Single edits to a minibinder against KhpA

The target was the RNA-binding protein KhpA from the Patescibacteria group.

Target sequence, possibly one domain of the protein: MKQLIEYIVSNIVNHPENVQVTEESTDDKDLTKYLIKVDPEDVGRVIGKQGKVIKSIRQIVRIASIQKGTRAIVDLLEEGSLVEAPTTETV

Starting binder sequence: SPAARRAAELRRLRSLGTELAGGAVVLVEEATPDPRPRREVRRRASRVERLVRDPNVTLRTLHRAMLSLMFFAIGALATAMDEADANQ

Modelled complex:
Amino acid sequence: MKQLIEYIVSNIVNHPENVQVTEESTDDKDLTKYLIKVDPEDVGRVIGKQGKVIKSIRQIVRIASIQKGTRAIVDLLEEGSLVEAPTTETV
Amino acid sequence: SPAARRAAELRRLRSLGTELAGGAVVLVEEATPDPRPRREVRRRASRVERLVRDPNVTLRTLHRAMLSLMFFAIGALATAMDEADANQ
Repeated sequence: MKQLIEYIVSNIVNHPENVQVTEESTDDKDLTKYLIKVDPEDVGRVIGKQGKVIKSIRQIVRIASIQKGTRAIVDLLEEGSLVEAPTTETV
Repeated sequence: SPAARRAAELRRLRSLGTELAGGAVVLVEEATPDPRPRREVRRRASRVERLVRDPNVTLRTLHRAMLSLMFFAIGALATAMDEADANQ
């Protein structure tokens, strides 16, 4: 799954050399989390208009993983630990 | 060596092509009942599958076929999402 995600994302972005996909194990042996990091100027390309590109990527990966008898979660990692729920304006 | 690197990349693309072809067909068929994009995605997926099995395929040819299939499937899904959103 990691290589499939890398292939898809690398062919969408302007800076394929900066694409990183990190595989993280979860408590469920059959569920793996994939974190996608791209060049900041490519984030909009990966998200796409109204989020349609990242939604399409998630669905492609989900269907392919189910066909292999596994499960995958895909997330796009923006710069740093960004906007956790702390966007409560109390800051 | 350069030839060894190209051969390794070709083996990698063959594996990815099989995964992409299966996923793309299912994705488009679930996204729309329209037979036109369904026929096209099946055509592109079949081409990728044939190229994966071709012992003489070049990296360039397989890569182009895989990109063609990938971008078609993403576009078809985006269109289906637009139609679903318009019904709200």

All structures and outcomes described here were computed from predicted models of the interface, not measured.

1. The starting design served as the first parent, the running best on which each edit was made. L27A shortened a leucine in the binder's first helix that lay against the target's Q59 and I60. Predicted affinity was lower, and the edit was dropped. The variant could not be placed reliably on the target, so the reason was uncertain, though this parent may have depended on the leucine's nonpolar bulk to stay seated.

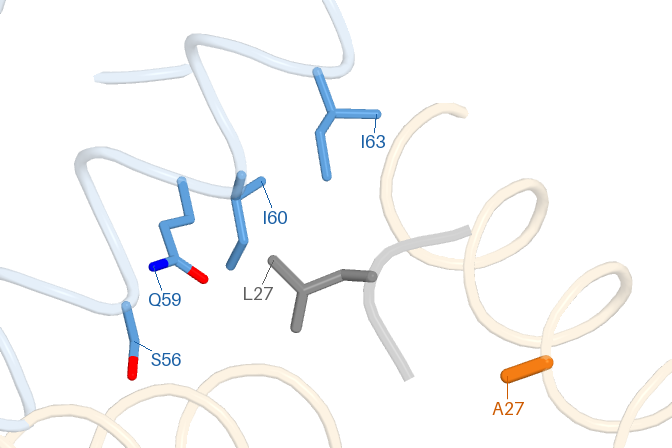
L27A laid onto the parent's pose, with the old side chain in gray, the new one in orange, and target residues S56, Q59, I60 and I63 in blue. Each close-up shows one of several predicted models, with close polar atoms joined by dashes; the text follows the consensus of the predictions, so the two can differ.

2. In the binder's third helix, D82W put tryptophan in place of an aspartate that formed a salt bridge with the target's K52. The modelled interaction got weaker, and the parent stayed. No dependable binding arrangement emerged. Tryptophan has no negative charge to pair with lysine, so losing the bridge was a plausible cause, as was the added bulk.

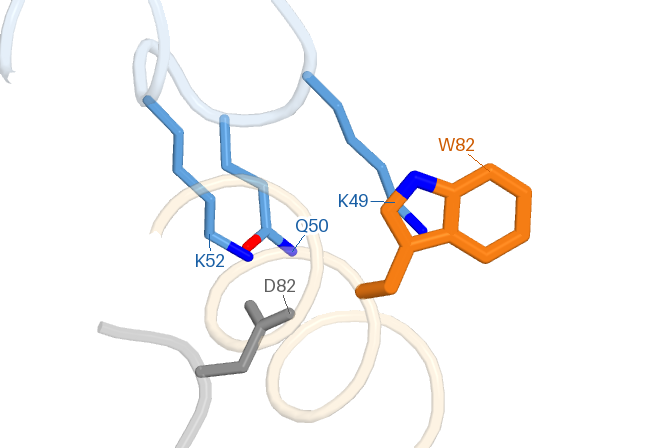
D82W superimposed on the parent's pose, with target residues K49, Q50 and K52.

3. L67F exchanged a third-helix leucine, which touched the target's Y7 and N11, for an aromatic residue. Predicted affinity was about the same, and leucine was retained. The phenylalanine met N11 but no longer rested on Y7, while the binder's I74 picked up a contact with the target's V53. The loss and the gain may have roughly cancelled.

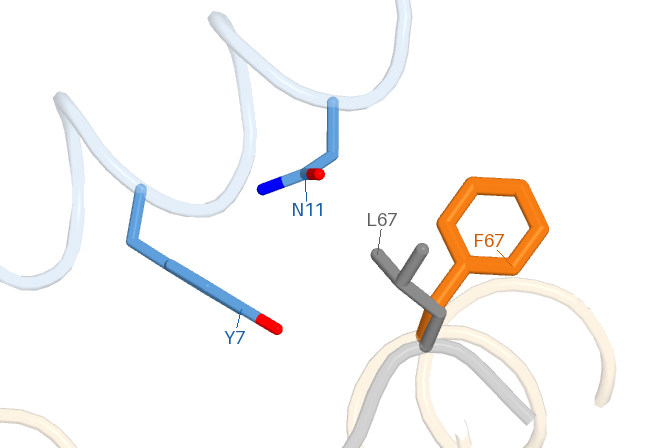
L67F beside the target's Y7 and N11.

4. L13R introduced a positive charge into the first helix, where leucine had leaned on the target's Y7. The modelled interface deteriorated, so the edit was set aside. The variant's position on the target was unresolved. A compact hydrocarbon side chain probably suited the tyrosine ring better than a long, flexible one whose charged tip is costly to remove from water.

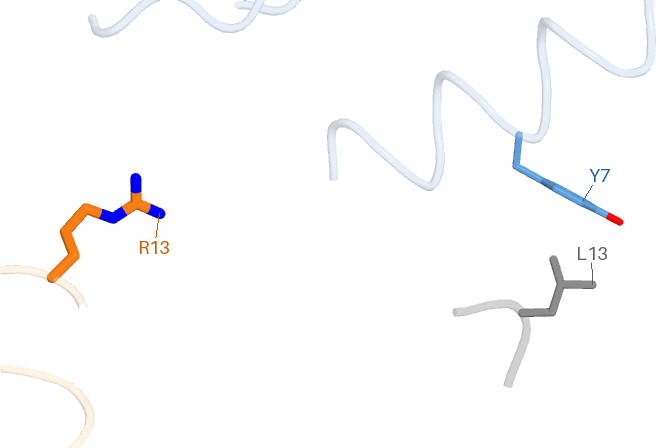
L13R overlaid on the parent's pose, with the target's Y7.

5. Near the end of the third helix, D85W replaced an aspartate that only grazed the target's Q50 and K52. Predicted affinity fell, and the aspartate stayed. The prediction offered no trustworthy placement, and such faint original contacts did little to explain the loss. Charges attract without close packing, however, so an acidic residue near K52 may still have been useful.

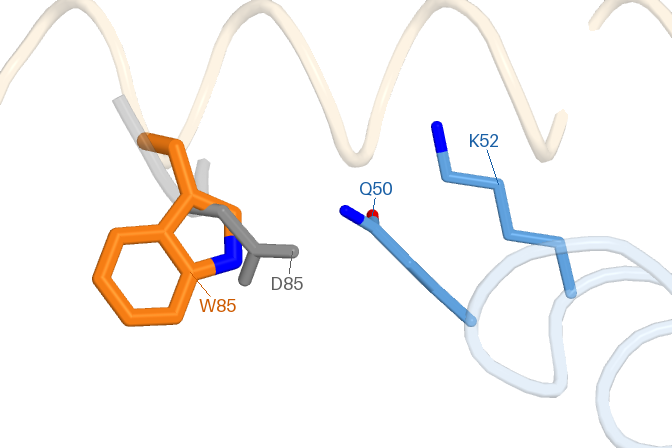
D85W with the target's Q50 and K52.

6. M70W enlarged a third-helix methionine that sat against the target's I8. The result was a weaker modelled interaction, leaving the parent unchanged. New contacts could not be assigned with confidence. Methionine can bend to follow a nonpolar surface, whereas tryptophan's broad, rigid ring may not have fitted the same space.

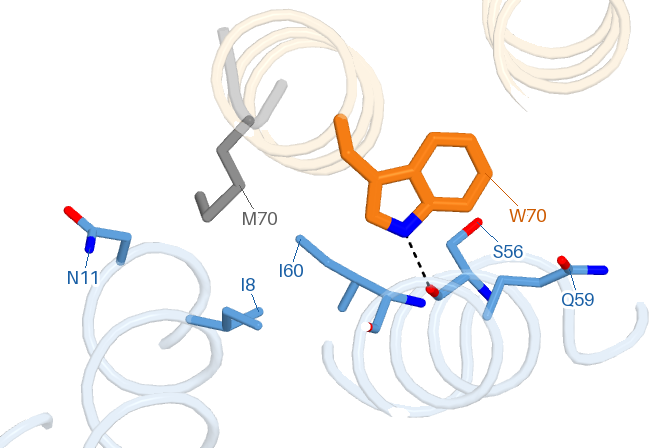
M70W among target residues I8, N11, S56, Q59 and I60.

7. I74V removed one carbon from a third-helix isoleucine in contact with the target's S56. Predicted affinity was lower, and isoleucine was kept. The variant had no well-defined position on the target. Both residues are nonpolar and branch next to the backbone, so the difference probably lay in reach, with valine too short to fill the same space.

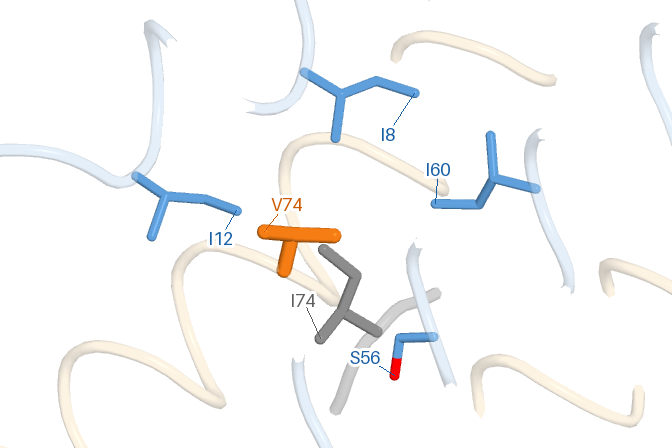
I74V with target residues I8, I12, S56 and I60.

8. One turn farther along the third helix, A78I enlarged an alanine that touched the target's K52. The modelled interaction got much stronger, and this variant became the parent. I78 still lay against K52, and the binder's I74 now reached the target's I60. Lysine has a hydrocarbon stem beneath its charged tip, and isoleucine probably covered more of it, perhaps also settling the neighbouring part of the helix against the target.

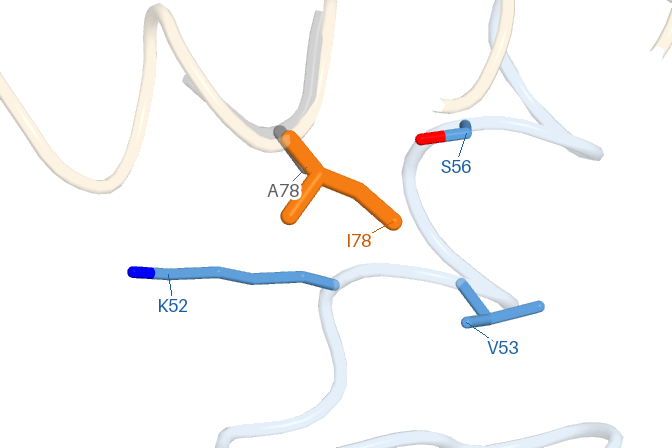
A78I beside the target's K52, V53 and S56.

9. On the parent carrying A78I, R12P replaced a first-helix arginine that merely brushed the target's Q3. The modelled interface deteriorated sharply, and the edit was discarded. Proline made similarly faint contact with Q3, so the contacts did not account for the drop. The likelier cause lay in the backbone: proline lacks the amide hydrogen needed for helical hydrogen bonding and tends to bend or break a helix.

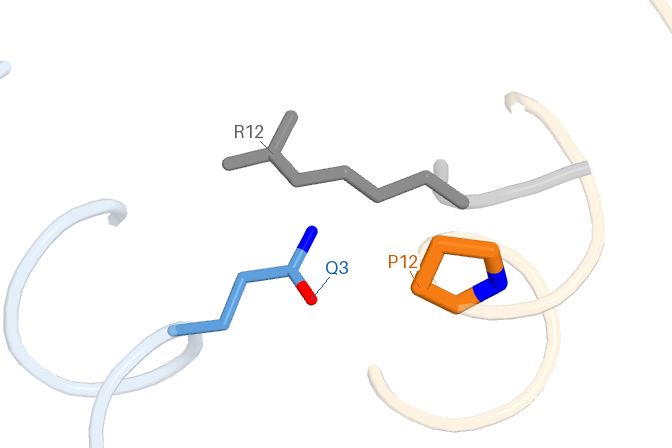
R12P with the target's Q3.

10. L13W placed a large aromatic side chain where the first-helix leucine met the target's Y7. Predicted affinity was far lower, and the parent stood. No reliable picture of the complex resulted. Taken with L13R, this suggested that the position depended on both nonpolar character and a size and shape close to leucine's.

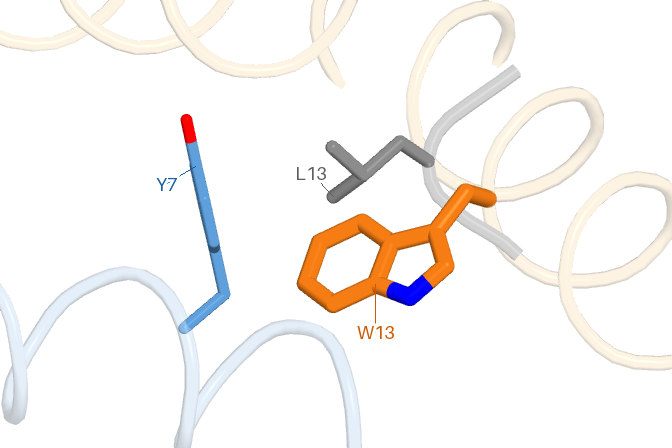
L13W with the target's Y7.

11. E19Q neutralized a first-helix glutamate that formed a salt bridge with the target's K68. The modelled interaction was essentially unchanged, so glutamate remained. Glutamine lost the bridge and only skimmed the target's M1, L4, Q67 and K68. This charge pair apparently contributed little overall, as can happen when water solvates the separate charges nearly as well as they stabilize each other.

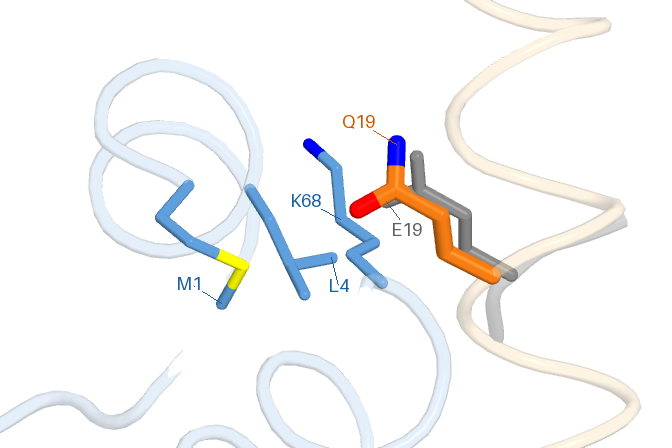
E19Q with target residues M1, L4 and K68.

12. M66K swapped a third-helix methionine resting on the target's Y7 for lysine. The modelled interaction became much weaker, and the edit went no further. Where the variant would sit was unclear. Both side chains are long and flexible, which pointed to the new charge as a poor match for the nonpolar packing around Y7.

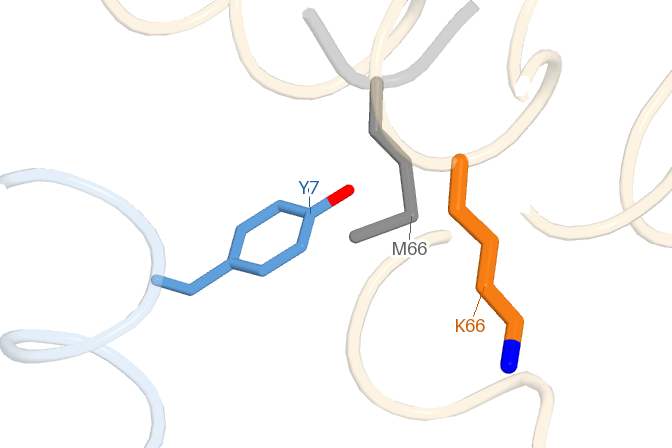
M66K with the target's Y7.

13. M66Y tried an aromatic ring in place of the same methionine next to the target's Y7. Predicted affinity dropped steeply, and methionine was again retained. The binder adopted a different pose, with its Y66 against the target's I63. The original arrangement probably needed a side chain that was both pliable and nonpolar here, a combination that neither lysine nor tyrosine supplied.

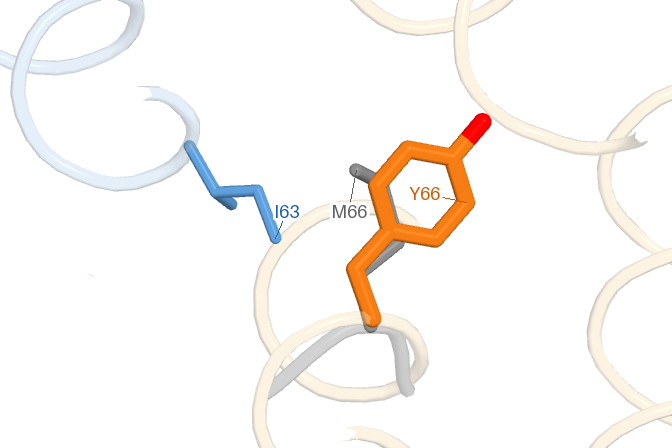
M66Y with the target's I63, showing the parent binder laid onto the variant's pose.

14. H63W replaced the binder's third-helix histidine, which both lay against the target's Y7 and hydrogen-bonded to it. The modelled interface deteriorated greatly, so the parent was kept. The prediction did not settle on a credible arrangement. Tryptophan is larger and carries its ring nitrogen in a different place, so it may have been unable to reproduce histidine's fit and hydrogen bond together.

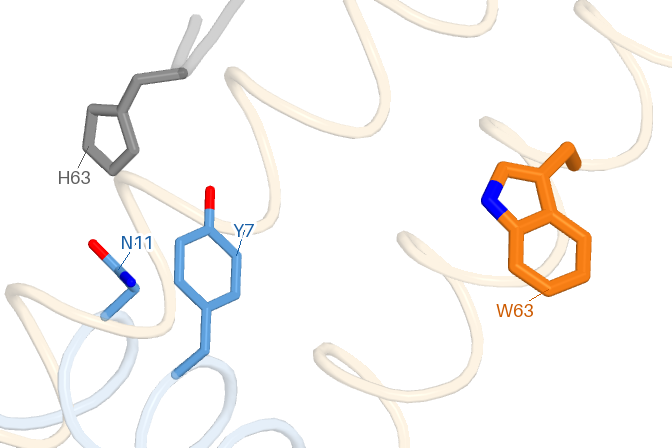
H63W laid onto the parent's pose, with the target's Y7 and N11.

15. F71H put a smaller, more polar ring in place of a third-helix phenylalanine that contacted the target's I12. Predicted affinity was higher, and the new parent carried F71H/A78I. Histidine gave up the packing against I12 and made only glancing contact with the target's N11. The contacts did not explain the gain, although a polar ring may have been easier to accommodate beside an asparagine.

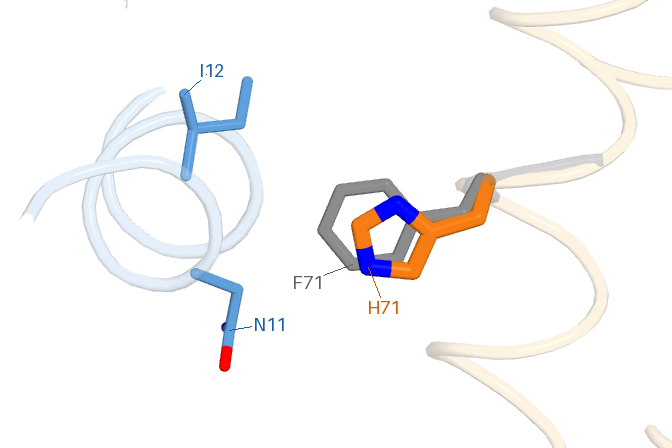
F71H beside the target's N11 and I12.

16. R12K exchanged one positive residue for another in the first helix, where arginine lightly touched the target's Q3. The modelled interface neither improved nor deteriorated appreciably, and the edit was not adopted. Lysine sat more closely against Q3, to no evident benefit. Since arginine and lysine both suit helices, this tolerance supported the idea that R12P had disturbed the backbone.

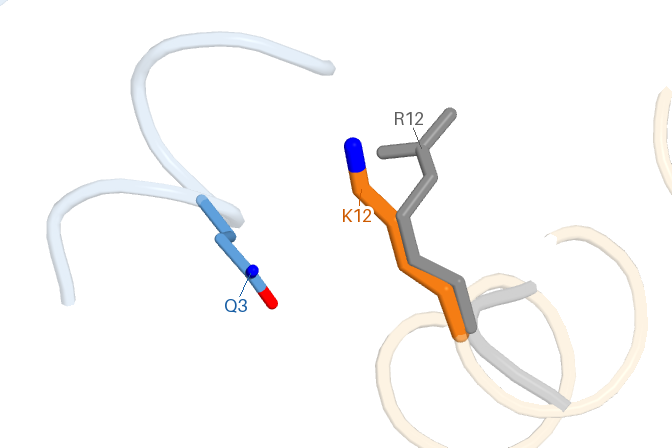
R12K with the target's Q3.

17. L20W enlarged a first-helix leucine that had no consistent contact with the target. The modelled interaction got far weaker, and leucine stayed. Tryptophan did reach the target's I60, so a new contact was no guarantee of a gain. Its bulk may have crowded the interface or disturbed the packing between the binder's own helices.

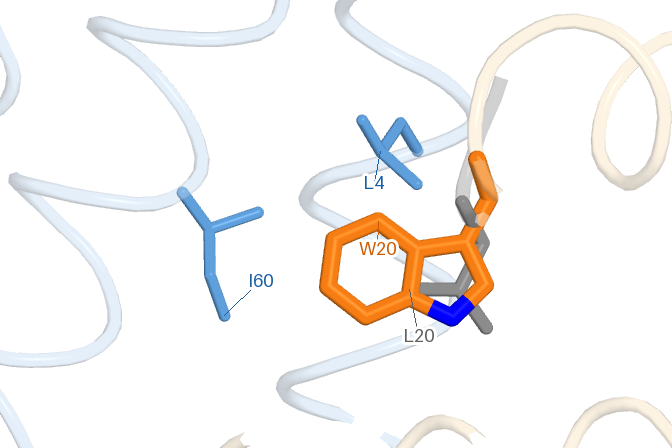
L20W with the target's L4 and I60.

18. L27A was made again, now on the F71H/A78I parent, in which the first-helix leucine touched the target's Q59, I60 and I63. Predicted affinity was much higher, and the edit joined the parent. Alanine kept contact with Q59 and I60 but not I63. The binder's E19 gained the target's M1, and the binder's L77 took over from I74 against the target's I60. These shifts suggested that the smaller residue let the helices settle differently. The same edit had lowered predicted affinity in trial 1, so its value evidently depended on A78I, F71H or both.

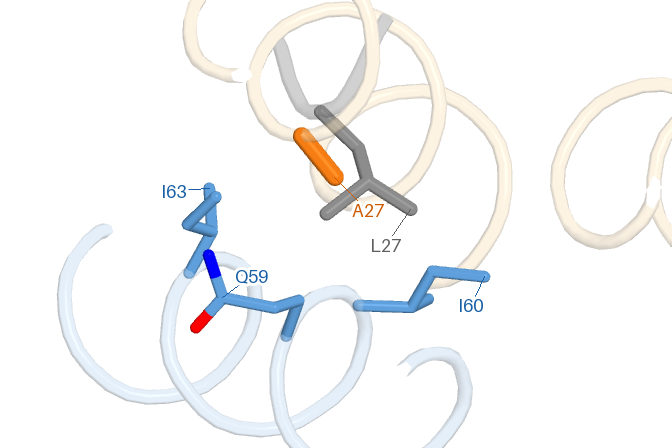
L27A with target residues Q59, I60 and I63.

19. G22Y added a large side chain at a first-helix glycine whose backbone hydrogen-bonded to the target's Q67. Predicted affinity held about level, and the parent was retained. Tyrosine lay against the target's I63 and Q67, but the backbone hydrogen bond was no longer seen. The added packing may simply have offset that loss.

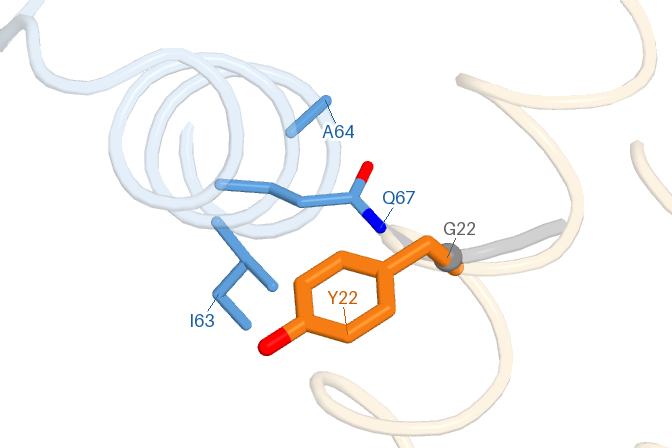
G22Y with target residues I63, A64 and Q67.

The best design overall carried L27A/F71H/A78I. Its modelled interaction was far stronger than the starting design's, and its interface was predicted with confidence.

Final binder sequence: SPAARRAAELRRLRSLGTELAGGAVVAVEEATPDPRPRREVRRRASRVERLVRDPNVTLRTLHRAMLSLMHFAIGALITAMDEADANQ

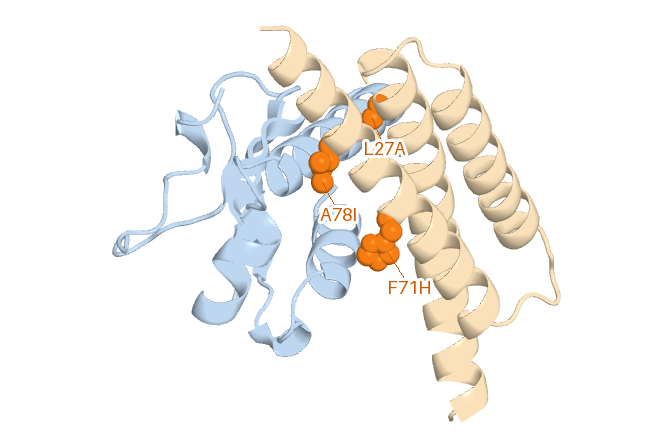
The whole final complex, with the target in pale blue, the binder in pale orange and the side chains of L27A/F71H/A78I as orange spheres.

Against this target, the predictions favored a closely fitted, mostly nonpolar face built from the binder's first and third helices. The binder's L13, L16, H63, M66 and L67 surrounded the target's Y7, while M70 covered the target's I8. The preferred binder side chains there were leucine at 13, flexible methionines at 66 and 70, and a hydrogen-bonding histidine at 63. Nearby, histidine did better than phenylalanine at 71, and isoleucine better than valine at 74.

Around the target's K52, the predictions favored nonpolar cover from the binder's I78 and M81, together with acidic residues at 82 and 85, both of which formed salt bridges to that lysine in the final model. Opposite the target's Q59 and I60, alanine was preferred at binder position 27, but only in the design already carrying F71H/A78I.

The binder tolerated R12K, E19Q, G22Y and L67F without gaining from them. The changes to avoid, according to the predictions, were proline within the first helix, positive charge at 13 or 66, and bulky aromatic replacements at 13, 20, 63, 66, 70, 82 or 85.